Nanobody variants against a bacterial sulfurtransferase

The target is a bacterial sulfurtransferase: MAQICGAEVDEEGFLVDLKDWNEDICKQMAADDGVELTDEHWDVINFLREYFEEYQIAPAVRVLTKAIAKRMGKDKGNSKYLYSLFPYGPGKQGCRFAGLPKPTGCI

The starting nanobody, numbered sequentially along its chain, is: QLQLVESGGGLVQAGGSMRLSCAASGFTYSFWMGWHRQAPGKQRELVAKIAIFGTKYDDSVKGRFTISRDNTKNTVYLQMNSLKVEDTAVYYCAALYYSGYSRTIYWGQGTQVTVSS

Computed backbone of the complex, before any changes:
């Protein structure tokens, strides 16, 4: 059984119990992927978590880019910028770091 | 020092209009801001919320209340039209802020709205 910071994860590294999520788990997932978390990463992660709290689904990537354009500016509300933060996919990698379910529209 | 300051409450006749304002001081950004209200003997309930991903209204105020936000002033407004006696409550401004992982909801002291028949 795979674990991260004492929490169970599936074969792709997603939390099995989403309630296990905490800051240490997020940091360790990022470190394992070679990602250094910045304030901009936390902006995306926090958006994903607040969106999921409201709607009980992960946002589509287009919804995420639109929100980032409003928060960080239009020049950053695009896939190119989001992949610079999340090289393995802003939807899939972002949701994993945020302790959310695997997004259904992005495999 | 982080503060939320409500203004614009008071006494209004049923069918009237009122505009509430909430200014956030000590910080320049929030994920969402909104209004909750608490009538005597009742729990505080969401009235309206505005976030970067959209707005949400309690069903009892849809079509009568409009929330809006001026991000340059970090201020949220609640335009209340067609007021009813049951809208009488203390209205609280709330805002969600993050510092990295840390999530904090700030509350104002509240402003009284009284709707008379």
């Amino acid at each position: 059984m795979a674990q991260i910071c004492g929490a169970e994860v599936d074969e792709e590294g997603f939390l099995v119990d989403l309630k296990d999520w905490n800051e240490d788990i997020c940091k360790q997932m990022a470190a394992d992927d070679g990602v250094e978390l910045t304030d901009e990463h936390w902006d995306v992660i926090n958006f994903l978590r607040e969106y999921f709290e409201e709607y009980q689904i992960a946002p589509a990537v287009r919804v995420l880019t639109k929100a980032i354009a409003k928060r960080m500016g239009k020049d950053k509300g695009n896939s190119k910028y989001l992949y610079s933060l999340f090289p393995y996919g802003p939807g899939k990698q972002g949701c994993r770091f945020a302790g959310l379910p695997k997004p259904t529209g992005c495999i | 020092q982080l503060q939320l300051v409500e203004s614009g409450g008071g006494l209004v006749q049923a069918g009237g209009s009122m505009r509430l304002s909430c200014a956030a001081s000590g910080f320049t950004y929030s994920f969402w801001m909104g209004w909750h209200r608490q009538a005597p003997g009742k729990q505080r309930e969401l009235v309206a919320k505005i976030a970067i991903f959209g707005t949400k209204y309690d069903d009892s105020v849809k079509g009568r209340f409009t929330i809006s936000r001026d991000n340059t002033k970090n201020t949220v407004y609640l335009q209340m039209n067609s007021l009813k006696v049951e809208d009488t409550a203390v209205y609280y401004c709330a805002a969600l802020y993050y510092s990295g992982y840390s999530r904090t909801i700030y509350w104002g002291q509240g402003t009284q709205v009284t709707v008379s028949s």

All structures and outcomes here are computed predictions, untested by experiment.

What does Tyr101Pro do in the binder's CDR3, where the tyrosine rests against target Glu23 and Trp42? Predicted affinity rises, and this variant becomes the running best. Proline touches the same residues, so the contacts do not explain the gain, though its rigid ring may steady the loop.

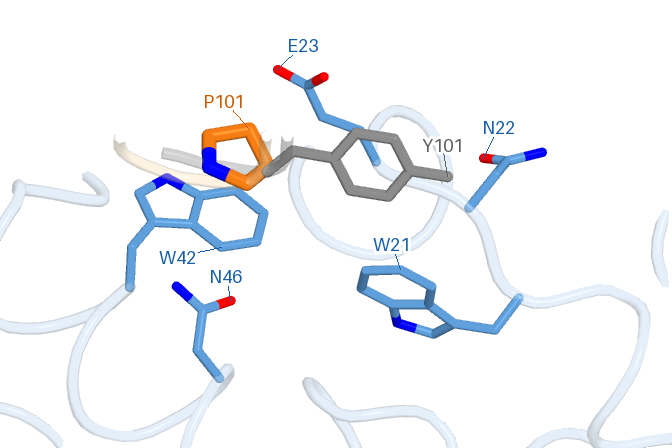
Tyr101Pro is shown near target Glu23 and Trp42, with the old side chain gray, the new one orange and target residues blue. Dashes in these pictures mark polar contacts in a single prediction; the text counts only contacts that most of the models share.

What about Lys49Asn/Gly100Trp, when Lys49 forms a salt bridge with target Glu54 and the Gly100 backbone hydrogen-bonds to target Asn46? The pair scores far below the running best and has no reliable pose. Lost charge, added bulk or both could be responsible.

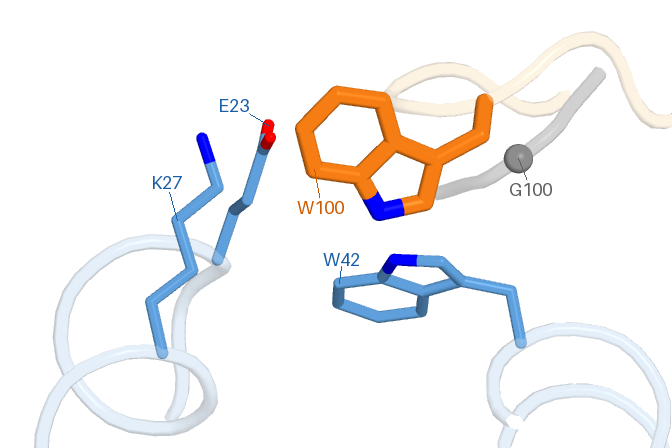
Gly100Trp is overlaid on the earlier pose, near target Glu23, Lys27 and Trp42.

How does Tyr98Leu/Gly100Ala fare? Tyr98 lies against target Asn46 and Glu50 and hydrogen-bonds to the latter, while Gly100 bonds to Asn46. Predicted affinity falls sharply, and the binder cannot be placed with confidence. Leucine lacks tyrosine's hydroxyl and alanine may crowd the loop, but their effects are not separated.

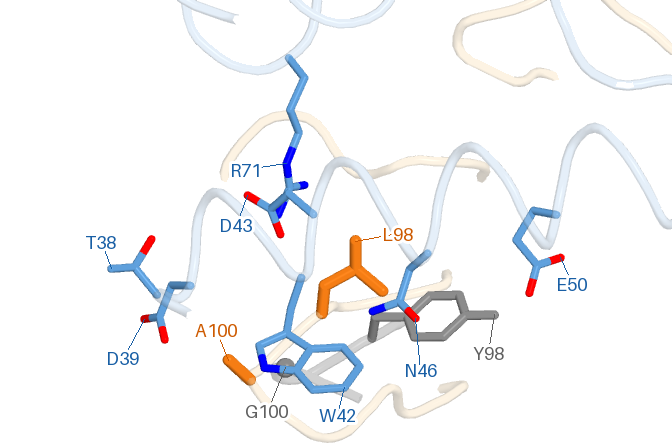
Tyr98Leu/Gly100Ala is shown with target Trp42, Asn46 and Glu50.

Does Thr55Ile/Ser102Thr matter, at two positions with no steady target contact? The variant scores about level with the running best and is not kept. Neither new residue makes steady contact either, which probably explains the tolerance.

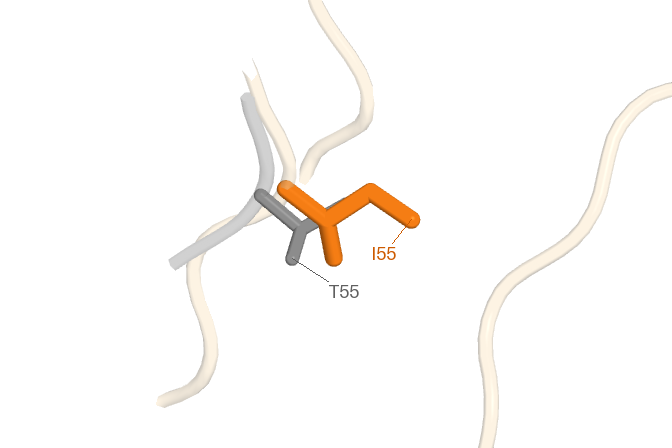
Thr55Ile is shown with no target residue close enough to draw.

What happens with Gly100Asp alone, at the backbone contact with target Asn46? Predicted affinity falls steeply, leaving no dependable pose. All three variants that replace this glycine fare badly, suggesting that the loop needs its small size or backbone freedom.

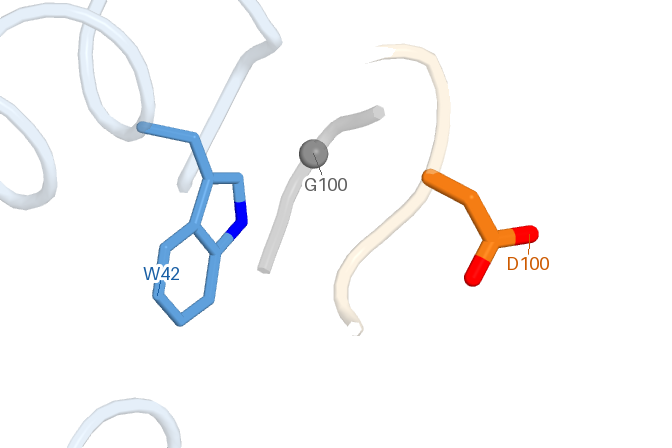
Gly100Asp is overlaid on the earlier pose beside target Trp42.

What comes of Phe31Gly/Ile52Asp? In CDR1, Phe31 sits against target Asn46, Phe47 and Glu50, and in CDR2, Ile52 meets target Phe47 and Ala67. The variant scores above the running best, and both mutations are carried forward with Pro101.

Gly31 only grazes target Glu50 and Arg71, while Asp52 forms a salt bridge with that arginine. The backbones of binder Ser30 and Trp32 gain hydrogen bonds to target Arg71 and Glu50, respectively, and binder Arg103 switches its salt bridge from target Glu50 to Glu53. Binder Phe53 loses a backbone bond to target Tyr55, and binder Tyr98 its packing against Glu50. Removing the ring may let the CDR1 backbone approach while aspartate supplies a complementary charge, though neither mutation can be credited alone.

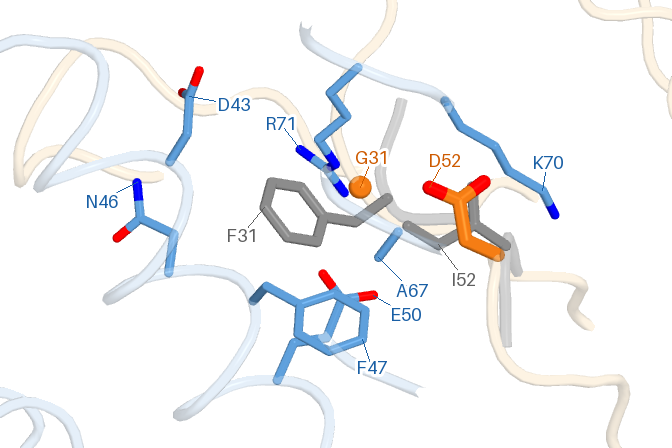
Phe31Gly/Ile52Asp is shown with target Phe47, Glu50, Ala67 and Arg71.

How does Phe53His/Pro101Tyr compare? Phe53 nestles among target Phe47, Glu50, Tyr51, Glu54 and Tyr55, and Pro101 touches target Glu23 and Trp42. Predicted affinity falls far below that of the running best, and the pose is uncertain. Since the starting design accommodates Tyr101, the likelier cause is polar histidine in a largely aromatic patch.

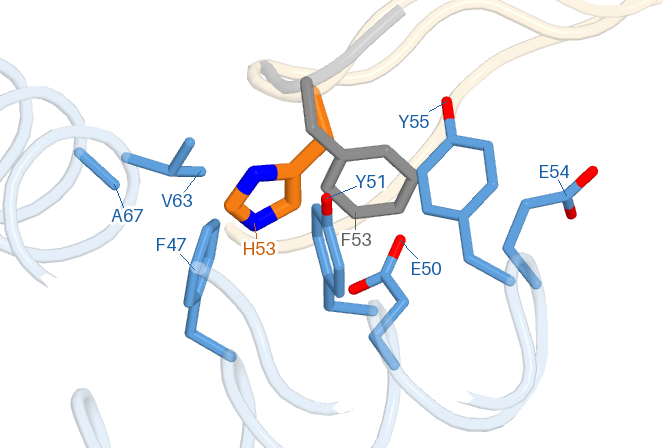
Phe53His is overlaid on the earlier pose among target Phe47, Tyr51 and Tyr55.

What follows from Gly31Tyr/Pro101Ala, where glycine skims target Glu50 and Arg71 and proline meets target Glu23 and Trp42? This variant scores below the running best. Ala101 keeps proline's contacts, and Tyr31 hydrogen-bonds to target Asp43 and lies against Asn46, Phe47 and Arg71. Binder Tyr98 and Arg103 regain their earlier contacts with target Glu50, but the Ser30 and Trp32 backbone bonds and the Asp52 salt bridge disappear. A ring at position 31 may displace interactions worth more than those it adds.

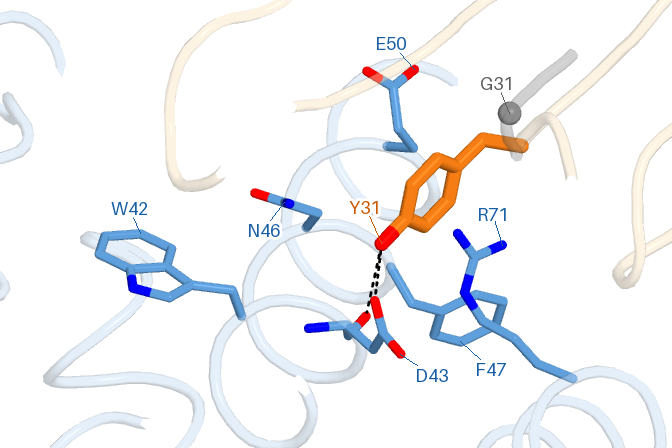
Gly31Tyr is shown with target Asp43, Asn46, Phe47 and Arg71.

What does Lys49Arg/Asp52Gly do, given that the old residues form salt bridges with target Glu54 and Arg71, respectively? Predicted affinity falls a long way, and no trustworthy pose emerges. Arginine keeps the positive charge, so the loss of aspartate is the more obvious suspect, although the longer side chain at position 49 could also fit poorly.

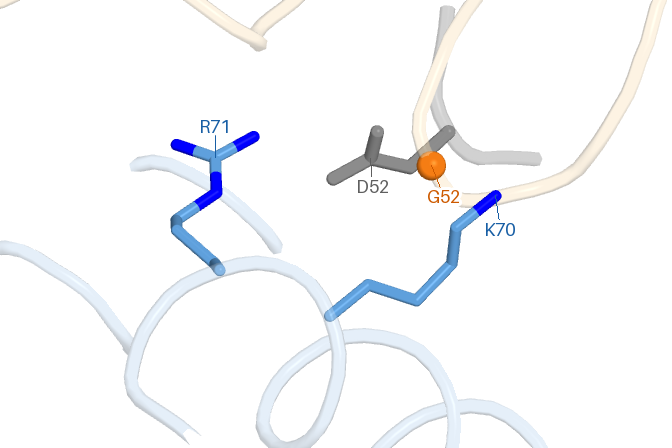
Asp52Gly is shown beside target Lys70 and Arg71.

What is the effect of Phe53Leu alone, in the patch around target Phe47, Tyr51 and Tyr55? It scores far below the running best, with no settled placement. Leucine is also hydrophobic, so the patch seems to need the size and flat face of the phenyl ring.

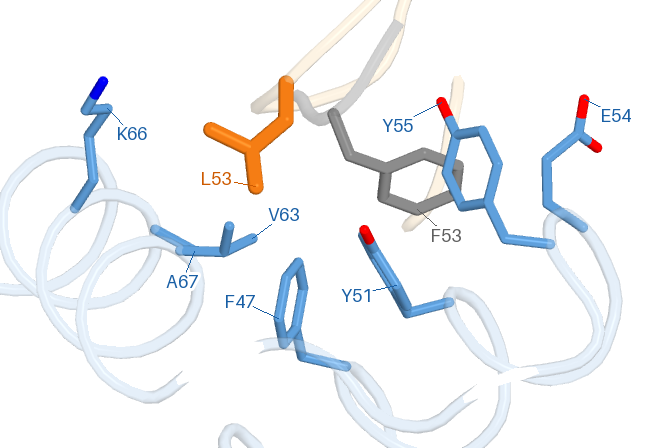
Phe53Leu is shown among target Phe47, Tyr51, Glu54 and Tyr55.

Where does Gly54Asn/Pro101Glu land? Gly54 lightly brushes target Tyr55, and Pro101 rests on target Glu23 and Trp42. The fall in predicted affinity is large, and the pose is unreliable. Glutamate may be repelled by target Glu23, and asparagine may strain CDR2.

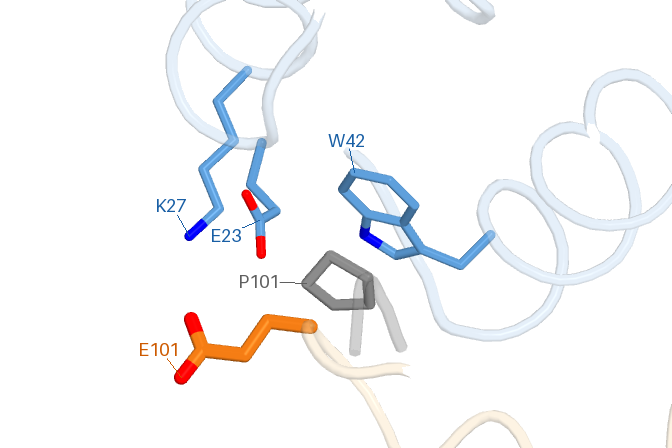
Pro101Glu is overlaid on the earlier pose near target Glu23, Lys27 and Trp42.

And Gly54Ser by itself, at that same light contact with target Tyr55? Predicted affinity falls. Serine makes only glancing contact with target Glu54 and Tyr55, which explains little. Glycine may allow a backbone shape that other residues adopt less easily.

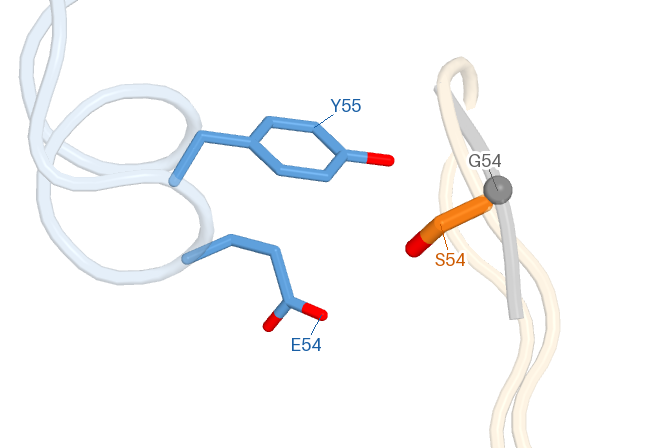
Gly54Ser is shown beside target Glu54 and Tyr55.

How does CDR3 take Leu96Trp/Tyr98Asn? Leu96 now scarcely reaches target Glu50, while Tyr98 hydrogen-bonds to it and leans on target Asn46. The variant scores far below the running best and cannot be placed reliably. Asparagine may be too short to do tyrosine's job, or tryptophan too bulky for its site.

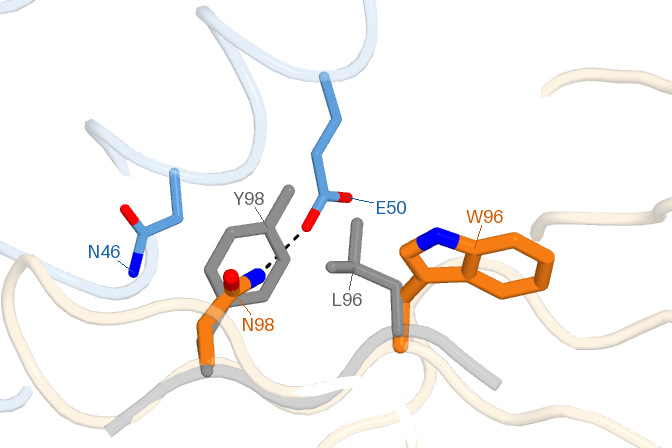
Leu96Trp/Tyr98Asn is shown with target Asn46 and Glu50.

What about Trp32Lys/Gly54Val, where tryptophan holds target Glu50 through packing and a backbone bond, and glycine brushes target Tyr55? Predicted affinity falls sharply. Lys32 only skims target Glu50, Glu53 and Glu54 despite its opposite charge, and Val54 presses on Glu54. Binder Phe53 trades target Glu50 and Glu54 for Val63 and Ala67, binder Ser30 loses its bond to target Arg71, and binder Asp52 ends up near the like charge of Glu50. Either mutation could be pushing the interface out of alignment.

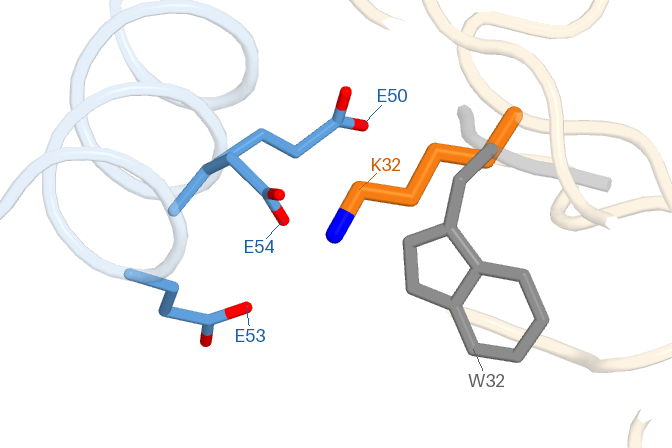
Trp32Lys is shown with target Glu50, Glu53 and Glu54.

What happens with Tyr29Arg/Pro101Tyr, when Tyr29 lies against target Arg71 and Pro101 against target Glu23 and Trp42? Predicted affinity rises greatly, making this the running best. Arg29 lies along target Asp39 and Asp43 and forms salt bridges with Glu40 and Asp43. Tyr101 covers target Trp21 and Asn22 as well as Glu23 and Trp42. Matching an acidic stretch of helix with a positive charge plausibly helps. Tyr101 scores below proline in the starting design but may fit better here, and the two contributions are not isolated.

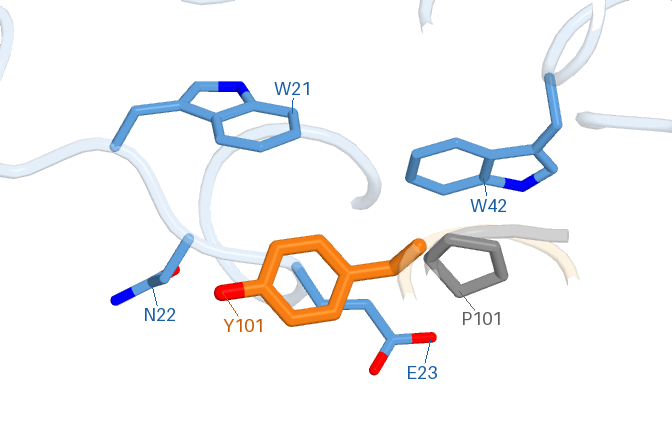
Pro101Tyr is shown with target Trp21, Asn22, Glu23 and Trp42.

How does Arg29Glu/Phe53Met fare, with arginine bridging to target Glu40 and Asp43 and phenylalanine seated in the target's aromatic patch? It scores far below the running best, without a credible pose. Glutamate probably repels the acidic helix, and flexible methionine may be a poor substitute for the ring.

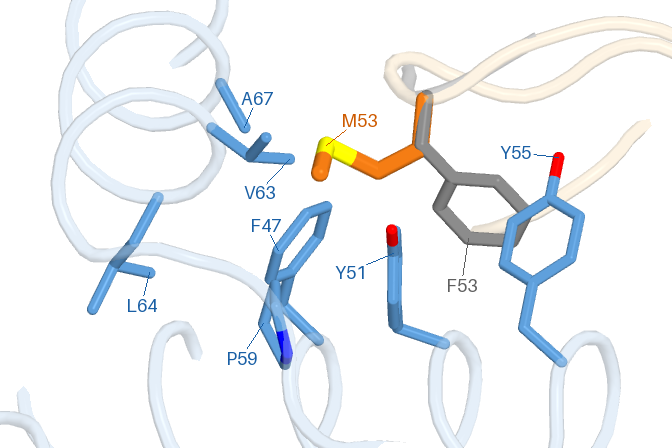
Phe53Met is overlaid on the earlier pose among target Phe47, Tyr51 and Tyr55.

The best design overall carries Tyr29Arg/Phe31Gly/Ile52Asp, with position 101 back to tyrosine, and its predicted affinity is far above that of the start. Its sequence is: QLQLVESGGGLVQAGGSMRLSCAASGFTRSGWMGWHRQAPGKQRELVAKIADFGTKYDDSVKGRFTISRDNTKNTVYLQMNSLKVEDTAVYYCAALYYSGYSRTIYWGQGTQVTVSS

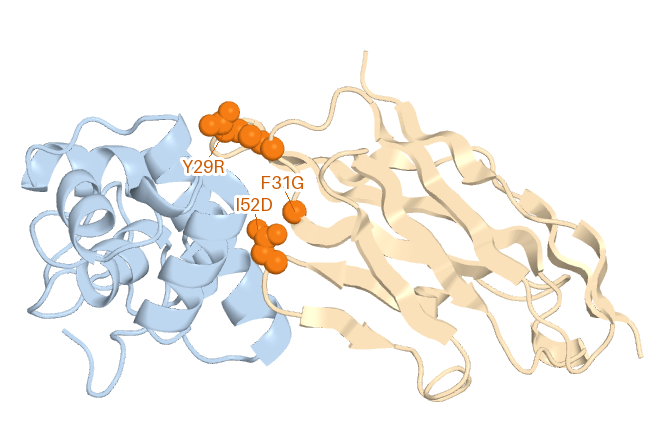
The final complex is shown with the target pale blue, the binder pale orange and the side chains that differ from the start as orange spheres.

What does this target want from a binder? The predictions favor a phenyl ring at binder position 53, set among target Phe47, Tyr51 and Tyr55, with matched charges around it. In the confidently modelled final interface, binder Arg29 pairs with target Glu40 and Asp43, Lys49 and Lys56 with target Glu54, and Arg103 with target Glu53. Binder Asp52 pairs with target Arg71 and makes a backbone hydrogen bond to target Lys70.

They also favor glycine at binder positions 31, 54 and 100, and backbone bonds from Ser30, Trp32 and Gly100 to target Arg71, Glu50 and Asn46, respectively. Binder Tyr98 supplies a hydrogen bond to target Glu50, and position 101 can cover target Trp42 with tyrosine or proline, depending on the rest of the design. The changes to avoid appear to be replacing Phe53, Tyr98 or those glycines, and placing acidic side chains against the target's acidic patches.